# A Nanobody Against an HxlR-Family Regulator: Reading a Mixed-Charge Surface

This site asks a binder to do several things at once. Acidic and basic side chains sit close together on it, so a charge that suits one may repel its neighbor. Between them lie leucines and a proline, which offer nonpolar contact but no side-chain hydrogen bonds. A binder must match the charges while still fitting closely over the greasy ground between them.

The target is a DNA-binding transcriptional regulator of the bacterial HxlR family, and the binder is a nanobody of 116 residues. Every structure and every binding outcome described here was computed; none was measured. Numbering is sequential along each chain, not an antibody scheme.

Target sequence: MLDQIGSKWAVLVMGELGRHGARRFTELRQHLGGISEKMLTQTLRTLERDGLILRTVYPEAPIRVEYELTPLGQTLRGPLKALTEWSTQHIEEVVDARQKYDERTRK

Starting nanobody: QVQLVESGGGLVQPGGRLRLSCAASGFTFKPYGVQWYRQSPGTERELVAAITPNNGNTDYGDSVKGRFTISRDNAKTTVYLEMNSLKPEDTATYYCSAHDTTRSYWGRGTQVTVSS

A model of the two together, with the target as the first chain:
């Protein structure tokens, strides 16, 4: 479970859906800069399989497909928001610690 | 026929209050989570408030936390949004949405305008 919901792209997808509600694939890819179509497809499939997002197909021309958080997925909005805020606030400290470790253990 | 119908929108002065209702019909309401979203022209839709189907746990968008309160009445199959201390920035169309793990329903929206 943590490997799936804790992945970078899973967190970012759920964050986008939590802030904005239903989104199309292209809207998600646009806002999640740097994600490949393959990675977004895999991420969405995994989240849907775990019951965290709902995929809805509207029979229009052309067909419209949207993704949105389920009630279960909504329960993760708070915990994931806290984690991303921690990461944003402390990334420089983490990088500094990593650099000191790498210098100490160089070889 | 499944319907989500928002009501209670209108024009109000800054500092005022409104109560929005989202009345659900045509499906078994209790197991659905319900959210309020809002959108103004030229902006992205944003979460306002969410309430879970079980113990009624709530969540709020940062811009409305402390001013808005979401609640649900399963007997009346209705969700409410109490909006206090309204600001011009709260002007938007407000939509309710209901989800379980397989189905999603959206209302048509109700307009809220905060202007002096």
């Amino acid at each position: 479970m943590l490997d799936q919901i804790g992945s970078k792209w899973a967190v970012l997808v759920m964050g986008e859906l939590g802030r904005h509600g239903a989104r199309r694939f292209t809207e998600l890819r646009q806002h999640l800069g740097g994600i490949s179509e393959k990675m977004l497809t895999q991420t969405l499939r995994t989240l849907e399989r775990d019951g965290l997002i709902l995929r809805t197909v509207y029979p229009e021309a052309p067909i419209r497909v949207e993704y949105e958080l389920t009630p279960l997925g909504q329960t993760l909005r708070g915990p994931l928001k806290a984690l991303t805020e921690w990461s944003t606030q402390h990334i420089e400290e983490v990088v500094d610690a990593r650099q000191k470790y790498d210098e100490r253990t160089r070889k | 026929q499944v319907q989500l119908v928002e009501s209670g929108g209108g024009l109000v002065q800054p500092g005022g209050r409104l109560r929005l209702s989202c009345a659900a019909s045509g499906f078994t309401f209790k197991p659905y989570g319900v959210q309020w979203y809002r959108q103004s022209p030229g902006t992205e839709r944003e979460l306002v408030a969410a309430i879970t189907p079980n113990n009624g746990n709530t969540d709020y968008g940062d811009s409305v936390k402390g001013r808005f309160t979401i609640s649900r009445d399963n007997a009346k199959t209705t969700v409410y949004l109490e909006m206090n201390s309204l600001k011009p920035e709260d002007t938007a169309t407000y939509y309710c949405s209901a989800h379980d793990t397989t189905r999603s329903y959206w209302g048509r929206g109700t307009q809220v305008t905060v202007s002096s």

## The starting interface

The nanobody's framework covered one side of the site. Its Tyr37 and Glu44 lay against target His20, and Glu44 also formed a salt bridge with target Arg23. Leu47 rested on target Arg77. In CDR2, Pro53 sat on target Pro71, and Asp59 paired with Arg77. In CDR3, Ser104 hydrogen-bonded to target Glu68. This design was the first parent.

## Around Pro71 and Glu68

The first variant carried G33T in CDR1 with S97N and T102S in CDR3. It gave a predicted loss. In the parent, these residues made only light contact, Gly33 with target Pro71, Ser97 with Glu68 and Thr102 with Leu54. With the replacements, the binder could no longer be placed reliably. Adding a side chain at Gly33 may have crowded the loop near Pro71, though the three changes cannot be separated.

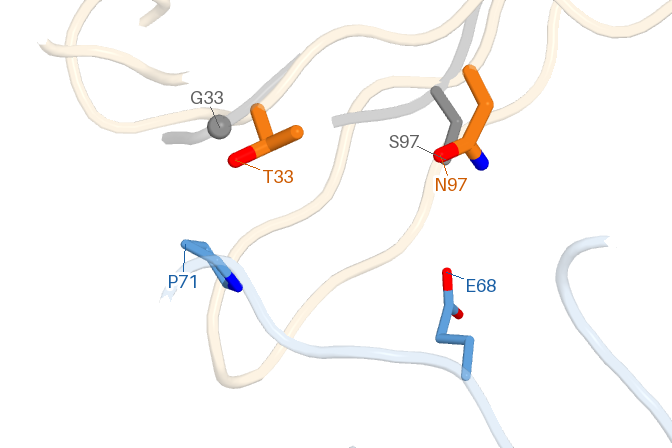
Close-up of G33T and S97N near target Glu68 and Pro71, with the old side chains in gray, the new ones in orange and the target's residues in blue. In every panel, a dashed line is a polar contact in that particular model; some don't hold up in repeat predictions, and the text doesn't count them.

Next came P53V in CDR2, with T102Y and S104R in CDR3. The result was again a predicted loss. The parent's Pro53 packed against target Pro71 and its Ser104 hydrogen-bonded to Glu68; neither contact could be traced in the variant, whose position was uncertain. Arg104 should have suited the acidic Glu68 by charge, so the contacts do not explain this result.

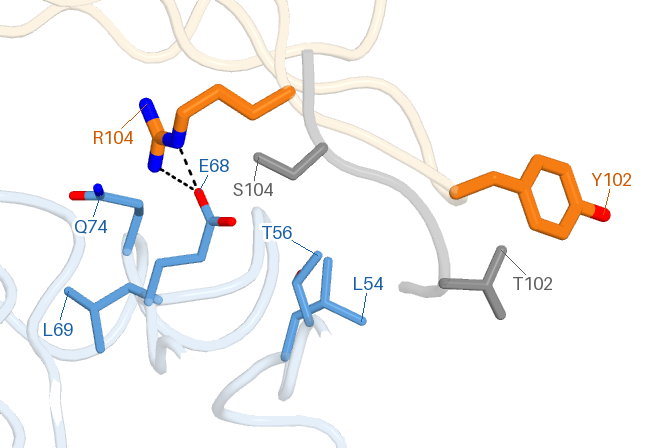
Close-up of T102Y and S104R with target Leu54, Thr56, Glu68, Leu69 and Gln74.

The third variant combined G33E, T102F and R103E. This, too, was a predicted loss, from the same parent. Thr102 and Arg103 had both lain lightly against target Leu54, and Gly33 near Pro71, but the modelled variant did not settle into a dependable position. Two new acidic side chains, one of them replacing a basic residue, may have been unwelcome on a surface that includes Glu66 and Glu68.

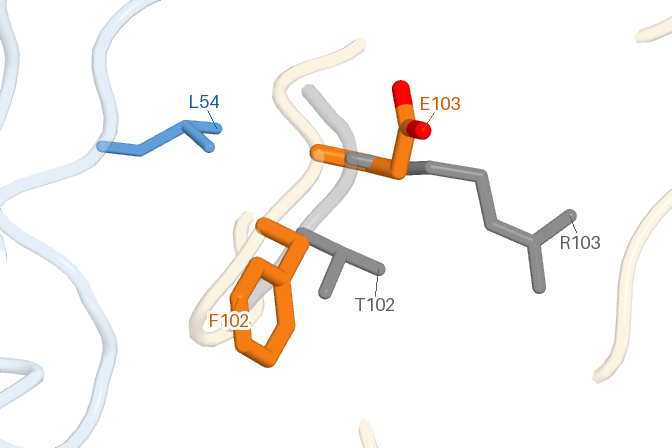
Close-up of T102F and R103E at target Leu54, with the variant laid onto the parent's pose.

## Glu68 and the CDR3 loop

N57Y in CDR2 was then paired with S104K in CDR3. There was no real predicted change, and the parent was kept. Tyr57 gained contact with target Gln74 and Arg77, where Asn57 had no lasting contact. Lys104 exchanged the serine's hydrogen bond for a salt bridge with Glu68.

The binder also shifted. Tyr37 left His20 and hydrogen-bonded to the backbone of target Ala22, while Glu44 and Arg45 lost contacts with His20 and came near the like charges of target Glu27 and Arg64. These costs may have offset the new contacts.

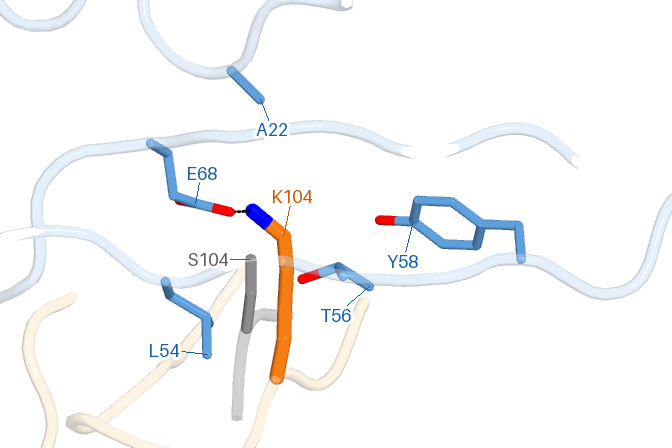
Close-up of S104K with target Ala22, Leu54, Thr56, Tyr58 and Glu68.

S104K returned in the next variant, now with H99I and D100S, and Asn57 left in place. This one brought a predicted gain, so Ile99, Ser100 and Lys104 were all carried forward. Lys104 again formed the salt bridge with Glu68, and the framework shifted as before. His99 had brushed several target residues; Ile99 lay firmly against Leu54 and Glu68. Ser100 kept the light contacts of Asp100 with Leu54, Thr70 and Pro71. A nonpolar side chain beside Leu54 plausibly helped, but the variant does not isolate it.

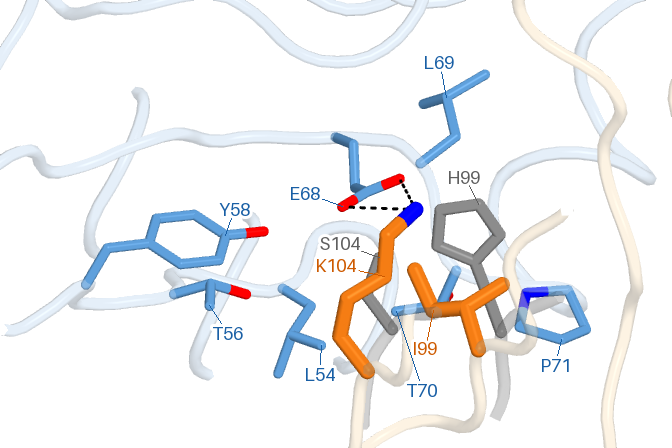
Close-up of H99I and S104K with target Leu54, Thr56, Tyr58, Glu68, Leu69, Thr70 and Pro71.

On this new parent, S100N, T101N and T102Y were tried together along CDR3. They produced a predicted loss. Asn100 and Tyr102 touched the same target residues as before, and just as lightly. The clearer difference was at position 101, where threonine had packed against target Thr70 and asparagine made only loose contact with Gly51, Leu54, Thr70, Pro71 and Leu72. That weaker contact may have contributed to the loss.

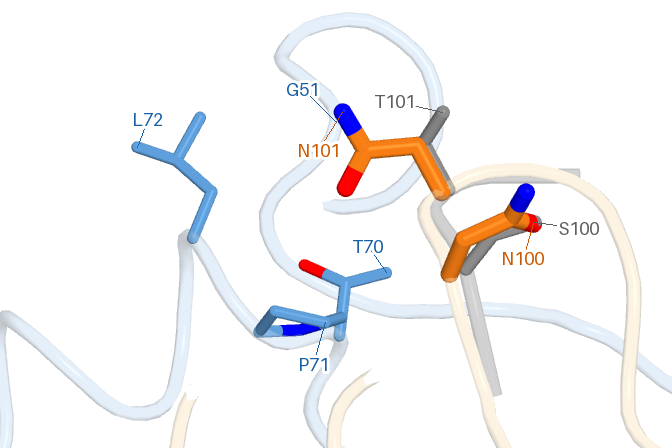
Close-up of S100N and T101N with target Gly51, Thr70, Pro71 and Leu72.

## Arg77, Arg19 and the backbone of Leu72

T101N then appeared in different company, with G56D and D59Y in CDR2. The outcome was a predicted gain, and Asp56, Tyr59 and Asn101 joined the parent. Asp59 had held target Arg77 by a salt bridge. Tyr59 gave that up, but packed against Arg77 and hydrogen-bonded to the backbone of Arg19. Asn101 now hydrogen-bonded to the backbone of Leu72, a contact absent from the previous variant. Asp56, like Gly56, found no lasting partner. Tyrosine's aromatic ring and hydroxyl group may together have made up for the lost charge pair.

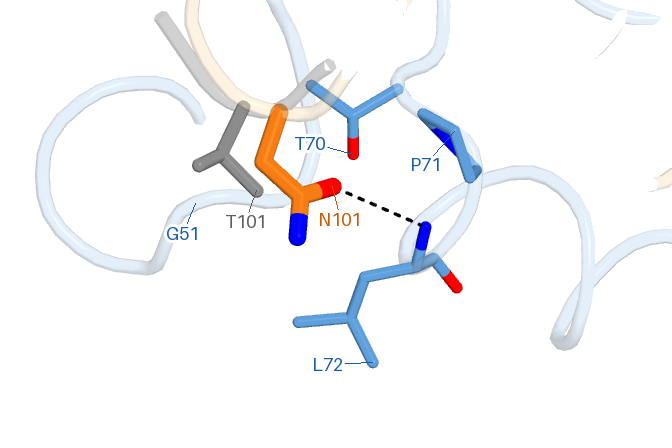
Close-up of T101N with target Gly51, Thr70, Pro71 and Leu72.

A50Q in CDR2 was next joined to S100F and K104Y in CDR3. It gave a large predicted loss. Ala50 had grazed target Arg77, Ser100 had grazed Leu54, Thr70 and Pro71, and Lys104 had held Glu68 through opposite charge. None of these contacts could be followed in the variant, because its placement was unreliable. Tyrosine cannot supply lysine's positive charge to Glu68, which is a likely part of the cost.

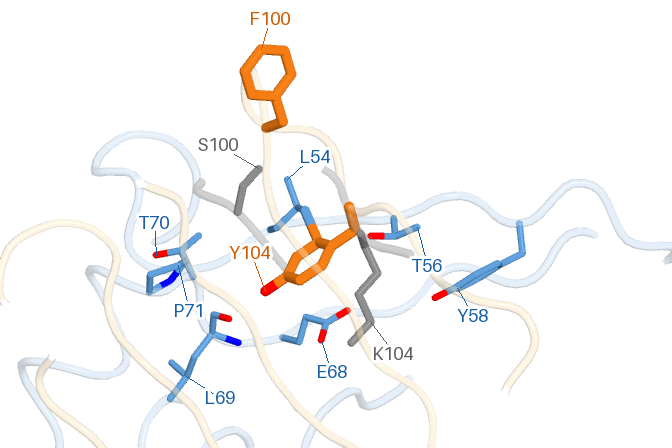
Close-up of S100F and K104Y with target Leu54, Thr56, Tyr58, Glu68, Leu69, Thr70 and Pro71.

The following variant held P31L in CDR1, Y59L in CDR2 and S100R in CDR3. It, too, suffered a large predicted loss. Pro31 and Ser100 had been light neighbors of target Pro71, whereas Tyr59 had both packed against Arg77 and bonded to the backbone of Arg19. Leucine has no hydroxyl group with which to replace that hydrogen bond, a plausible contribution to the loss. The binder's position was again unclear, and the other two replacements may have mattered as much.

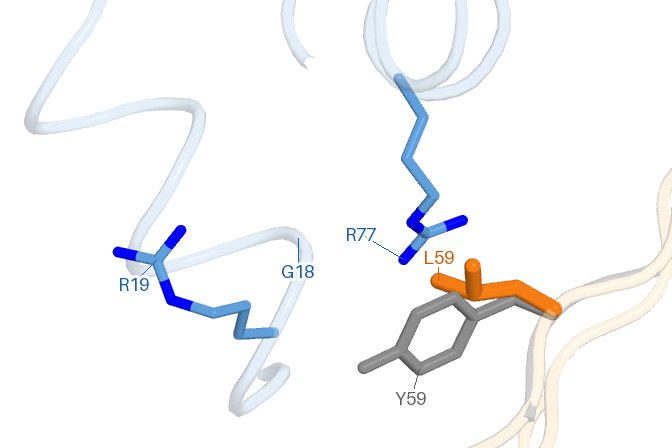
Close-up of Y59L with target Gly18, Arg19 and Arg77, with the variant laid onto the parent's pose.

P53Y in CDR2 was combined with N101F and R103I in CDR3. Here also the predicted loss was large. The parent had Pro53 against target Pro71, Asn101 bonded to the backbone of Leu72, and Arg103 lightly touching Leu54. No reliable arrangement emerged with the new side chains. Phenylalanine's nonpolar side chain cannot make the hydrogen bond that asparagine made, which may account for some of the result.

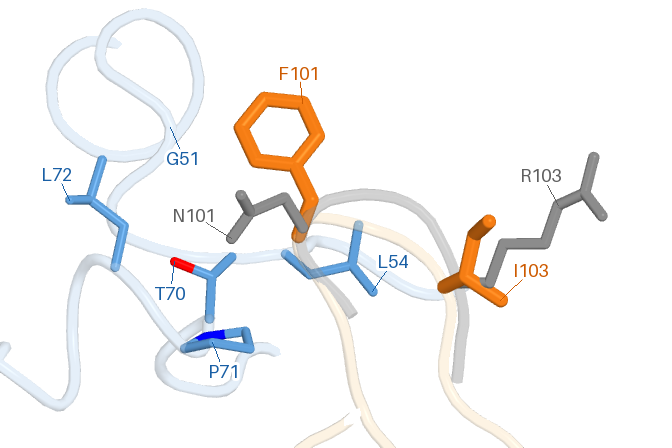
Close-up of N101F and R103I with target Gly51, Leu54, Thr70, Pro71 and Leu72, with the variant laid onto the parent's pose.

## The middle of CDR3

I99R, N101L and R103Y changed three alternate positions in CDR3. The outcome was a large predicted loss. Ile99 had packed against target Leu54 and Glu68, and Asn101 had bonded to the backbone of Leu72. Arg99 might have been expected to favor Glu68 by charge, yet the binder found no trustworthy position. Leucine's inability to replace the hydrogen bond of Asn101 is one possible reason.

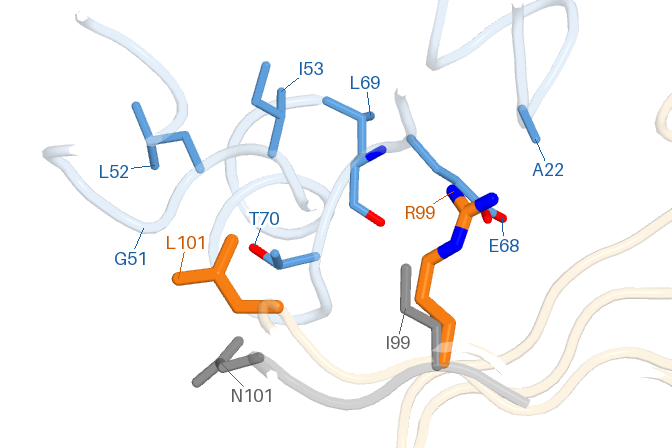
Close-up of I99R and N101L with target Ala22, Gly51, Leu52, Ile53, Glu68, Leu69 and Thr70, with the variant laid onto the parent's pose.

Q35K in CDR1 was then tried with T102I and K104Y in CDR3. This was another large predicted loss. Gln35 had only skimmed target Glu68 and Gln74, and Thr102 had skimmed Leu54, while Lys104 had carried the salt bridge with Glu68. The variant could not be positioned securely. Removing the charge at position 104 may again have been costly, even though Lys35 introduced a positive charge elsewhere.

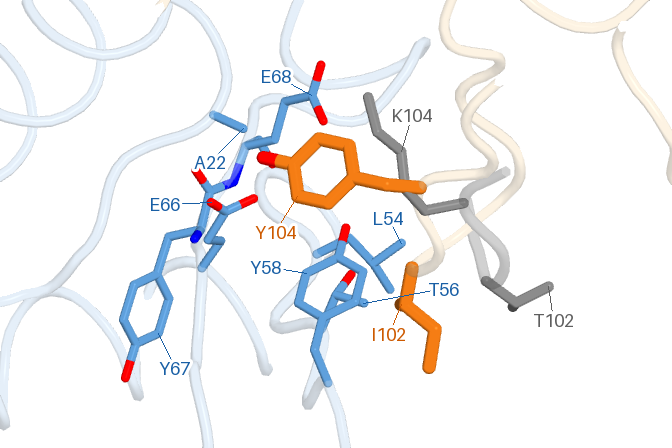
Close-up of T102I and K104Y with target Ala22, Leu54, Thr56, Tyr58, Glu66, Tyr67 and Glu68, with the variant laid onto the parent's pose.

I99M came with T102F and R103Y. The predicted loss was large, although this time the binder's position could be read. Met99 kept the contacts of Ile99 with target Leu54 and Glu68 and added Leu69 and Thr70. Phe102 and Tyr103 stayed as lightly placed against Leu54 as the residues they replaced. The contacts do not explain the result; more contact at position 99 did not bring better predicted binding.

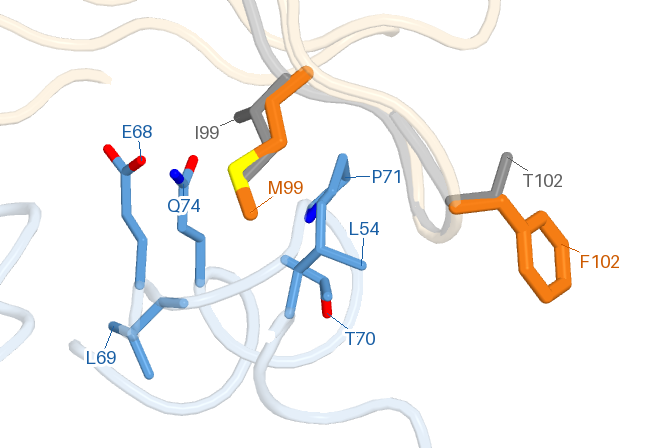
Close-up of I99M and T102F with target Leu54, Glu68, Leu69, Thr70, Pro71 and Gln74.

## CDR2 and the tip of CDR3

N57Y returned on the improved parent, together with S100N. It gave a predicted loss. Tyr57 packed against target Arg77, where Asn57 had no lasting contact, and Asn100 kept the same light contacts as Ser100 with Leu54, Thr70 and Pro71. On contacts alone this variant looked no poorer than its parent, so the reason remains open.

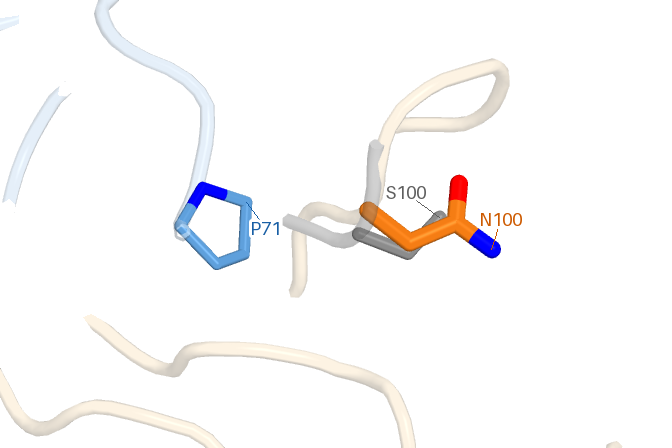
Close-up of S100N at target Pro71.

Q35R in CDR1 was grouped with S100V and N101F in CDR3. A large predicted loss followed. Gln35 had been lightly placed near target Glu68 and Gln74, Ser100 near Pro71, and Asn101 had bonded to the backbone of Leu72. The variant's own contacts could not be read with confidence. As before, a phenylalanine side chain could not have restored the hydrogen bond at position 101, but its share of the loss is unknown.

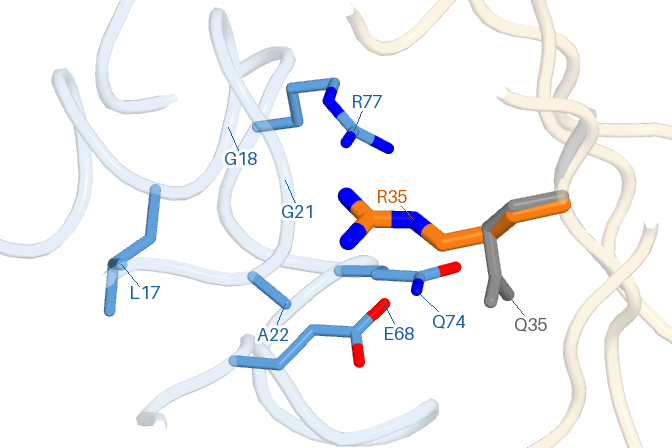
Close-up of Q35R with target Leu17, Gly18, Gly21, Ala22, Glu68, Gln74 and Arg77, with the variant laid onto the parent's pose.

T52G in CDR2 and I99T in CDR3 formed the next pair. They gave a predicted gain, and Gly52 and Thr99 entered the parent. Thr52 had only grazed target Gln74, and Gly52 lost even that. Ile99 had packed against Leu54 and Glu68; Thr99 gave up Leu54 but both packed against Glu68 and hydrogen-bonded to it. Tyr37 lost its own hydrogen bond to Glu68. A small polar side chain probably suits this acidic residue, though the effect of Gly52 was not tested separately.

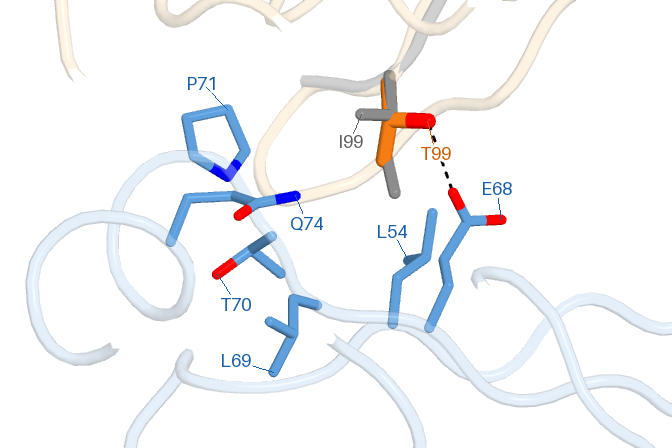
Close-up of I99T with target Leu54, Glu68, Leu69, Thr70, Pro71 and Gln74.

G33I in CDR1 was joined by S100I and N101T in CDR3. This was a large predicted loss. In the current parent, Gly33 and Ser100 lay lightly by target Pro71, and Asn101 had only loose contacts around Gly51 and Leu72. The variant did not hold a dependable position. Larger side chains at positions 33 and 100 may have been hard to fit near Pro71.

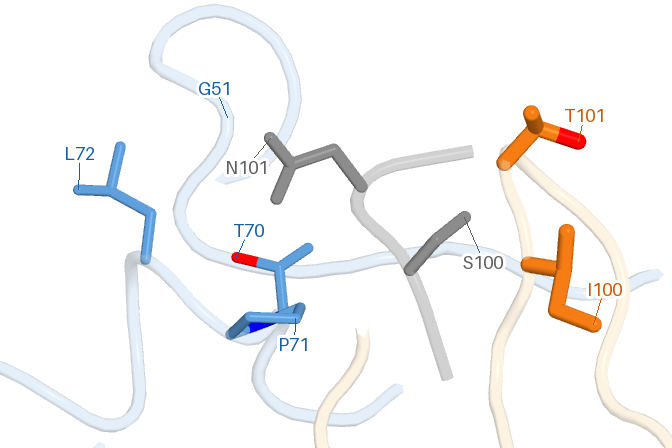
Close-up of S100I and N101T with target Gly51, Thr70, Pro71 and Leu72, with the variant laid onto the parent's pose.

Another variant brought together N57Y, N101I and T102Y. It left predicted binding essentially unchanged, so none of the three was carried forward. Tyr57 turned the light contacts of Asn57 into packing against target Pro71 and Gln74. Ile101 packed against Gly51 instead of loosely touching several residues, and Tyr102 remained a light neighbor of Leu54. The added packing evidently brought no net predicted benefit, and the contacts do not show what offset it.

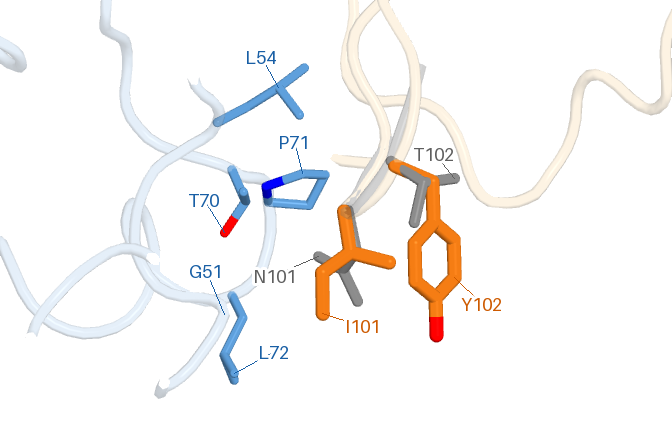
Close-up of N101I and T102Y with target Gly51, Leu54, Thr70, Pro71 and Leu72.

## The final interface

The best design overall was the parent that gained T52G and I99T. It also carried G56D, D59Y, D100S, T101N and S104K, and showed a large predicted gain over the starting nanobody. Its modelled interface deserves moderate confidence.

Final nanobody: QVQLVESGGGLVQPGGRLRLSCAASGFTFKPYGVQWYRQSPGTERELVAAIGPNNDNTYYGDSVKGRFTISRDNAKTTVYLEMNSLKPEDTATYYCSATSNTRKYWGRGTQVTVSS

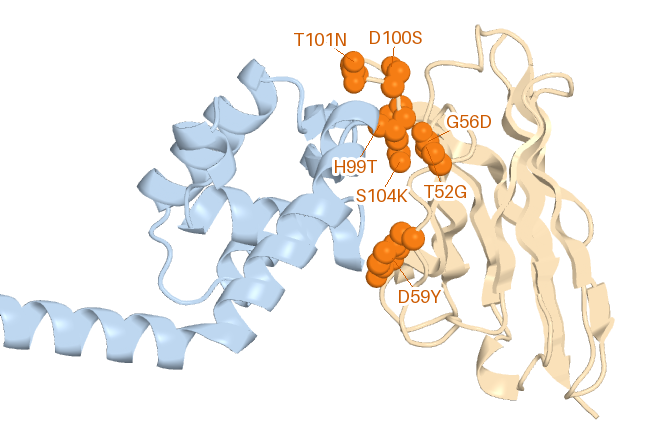
The whole final complex, with the target in pale blue, the binder in pale orange and the side chains that differ from the start shown as orange spheres.

## What this target wants from a binder

The predictions favor a positive charge facing target Glu68. Lys104 supplied it in every parent after the first gain, and both variants with Tyr104 lost heavily, though always alongside other changes. Arginine is not a proven substitute, since S104R came with a loss. Beside it, position 99 favors a compact side chain: isoleucine and then threonine accompanied gains, while methionine and arginine accompanied large losses.

Near target Arg77 and Arg19, tyrosine at position 59 is favored for combining aromatic packing with a hydrogen bond; leucine there was part of a large loss. Pro53 is best kept against target Pro71, as both replacements tried there came with losses. The framework also matters. In the final model Tyr37 and Arg45 hydrogen-bond to the backbone of target Ala22, Arg45 pairs with Glu66, Leu47 packs over Arg19, His20 and Gly21, and Trp106 meets Tyr58.

Some positions call for restraint. Every replacement of Gly33, Gln35 or Arg103 accompanied a loss, as did every replacement of Ser100, so keeping those residues is the safer choice, even though no variant tested one alone. At position 101, asparagine is favored over phenylalanine, leucine or threonine, but isoleucine was tolerated in one combination, so the preference is not strict. Tyr57 gained contacts each time it was tried without ever bringing a predicted gain. On this surface, the predictions favor well-matched charge and polarity over simply adding bulk.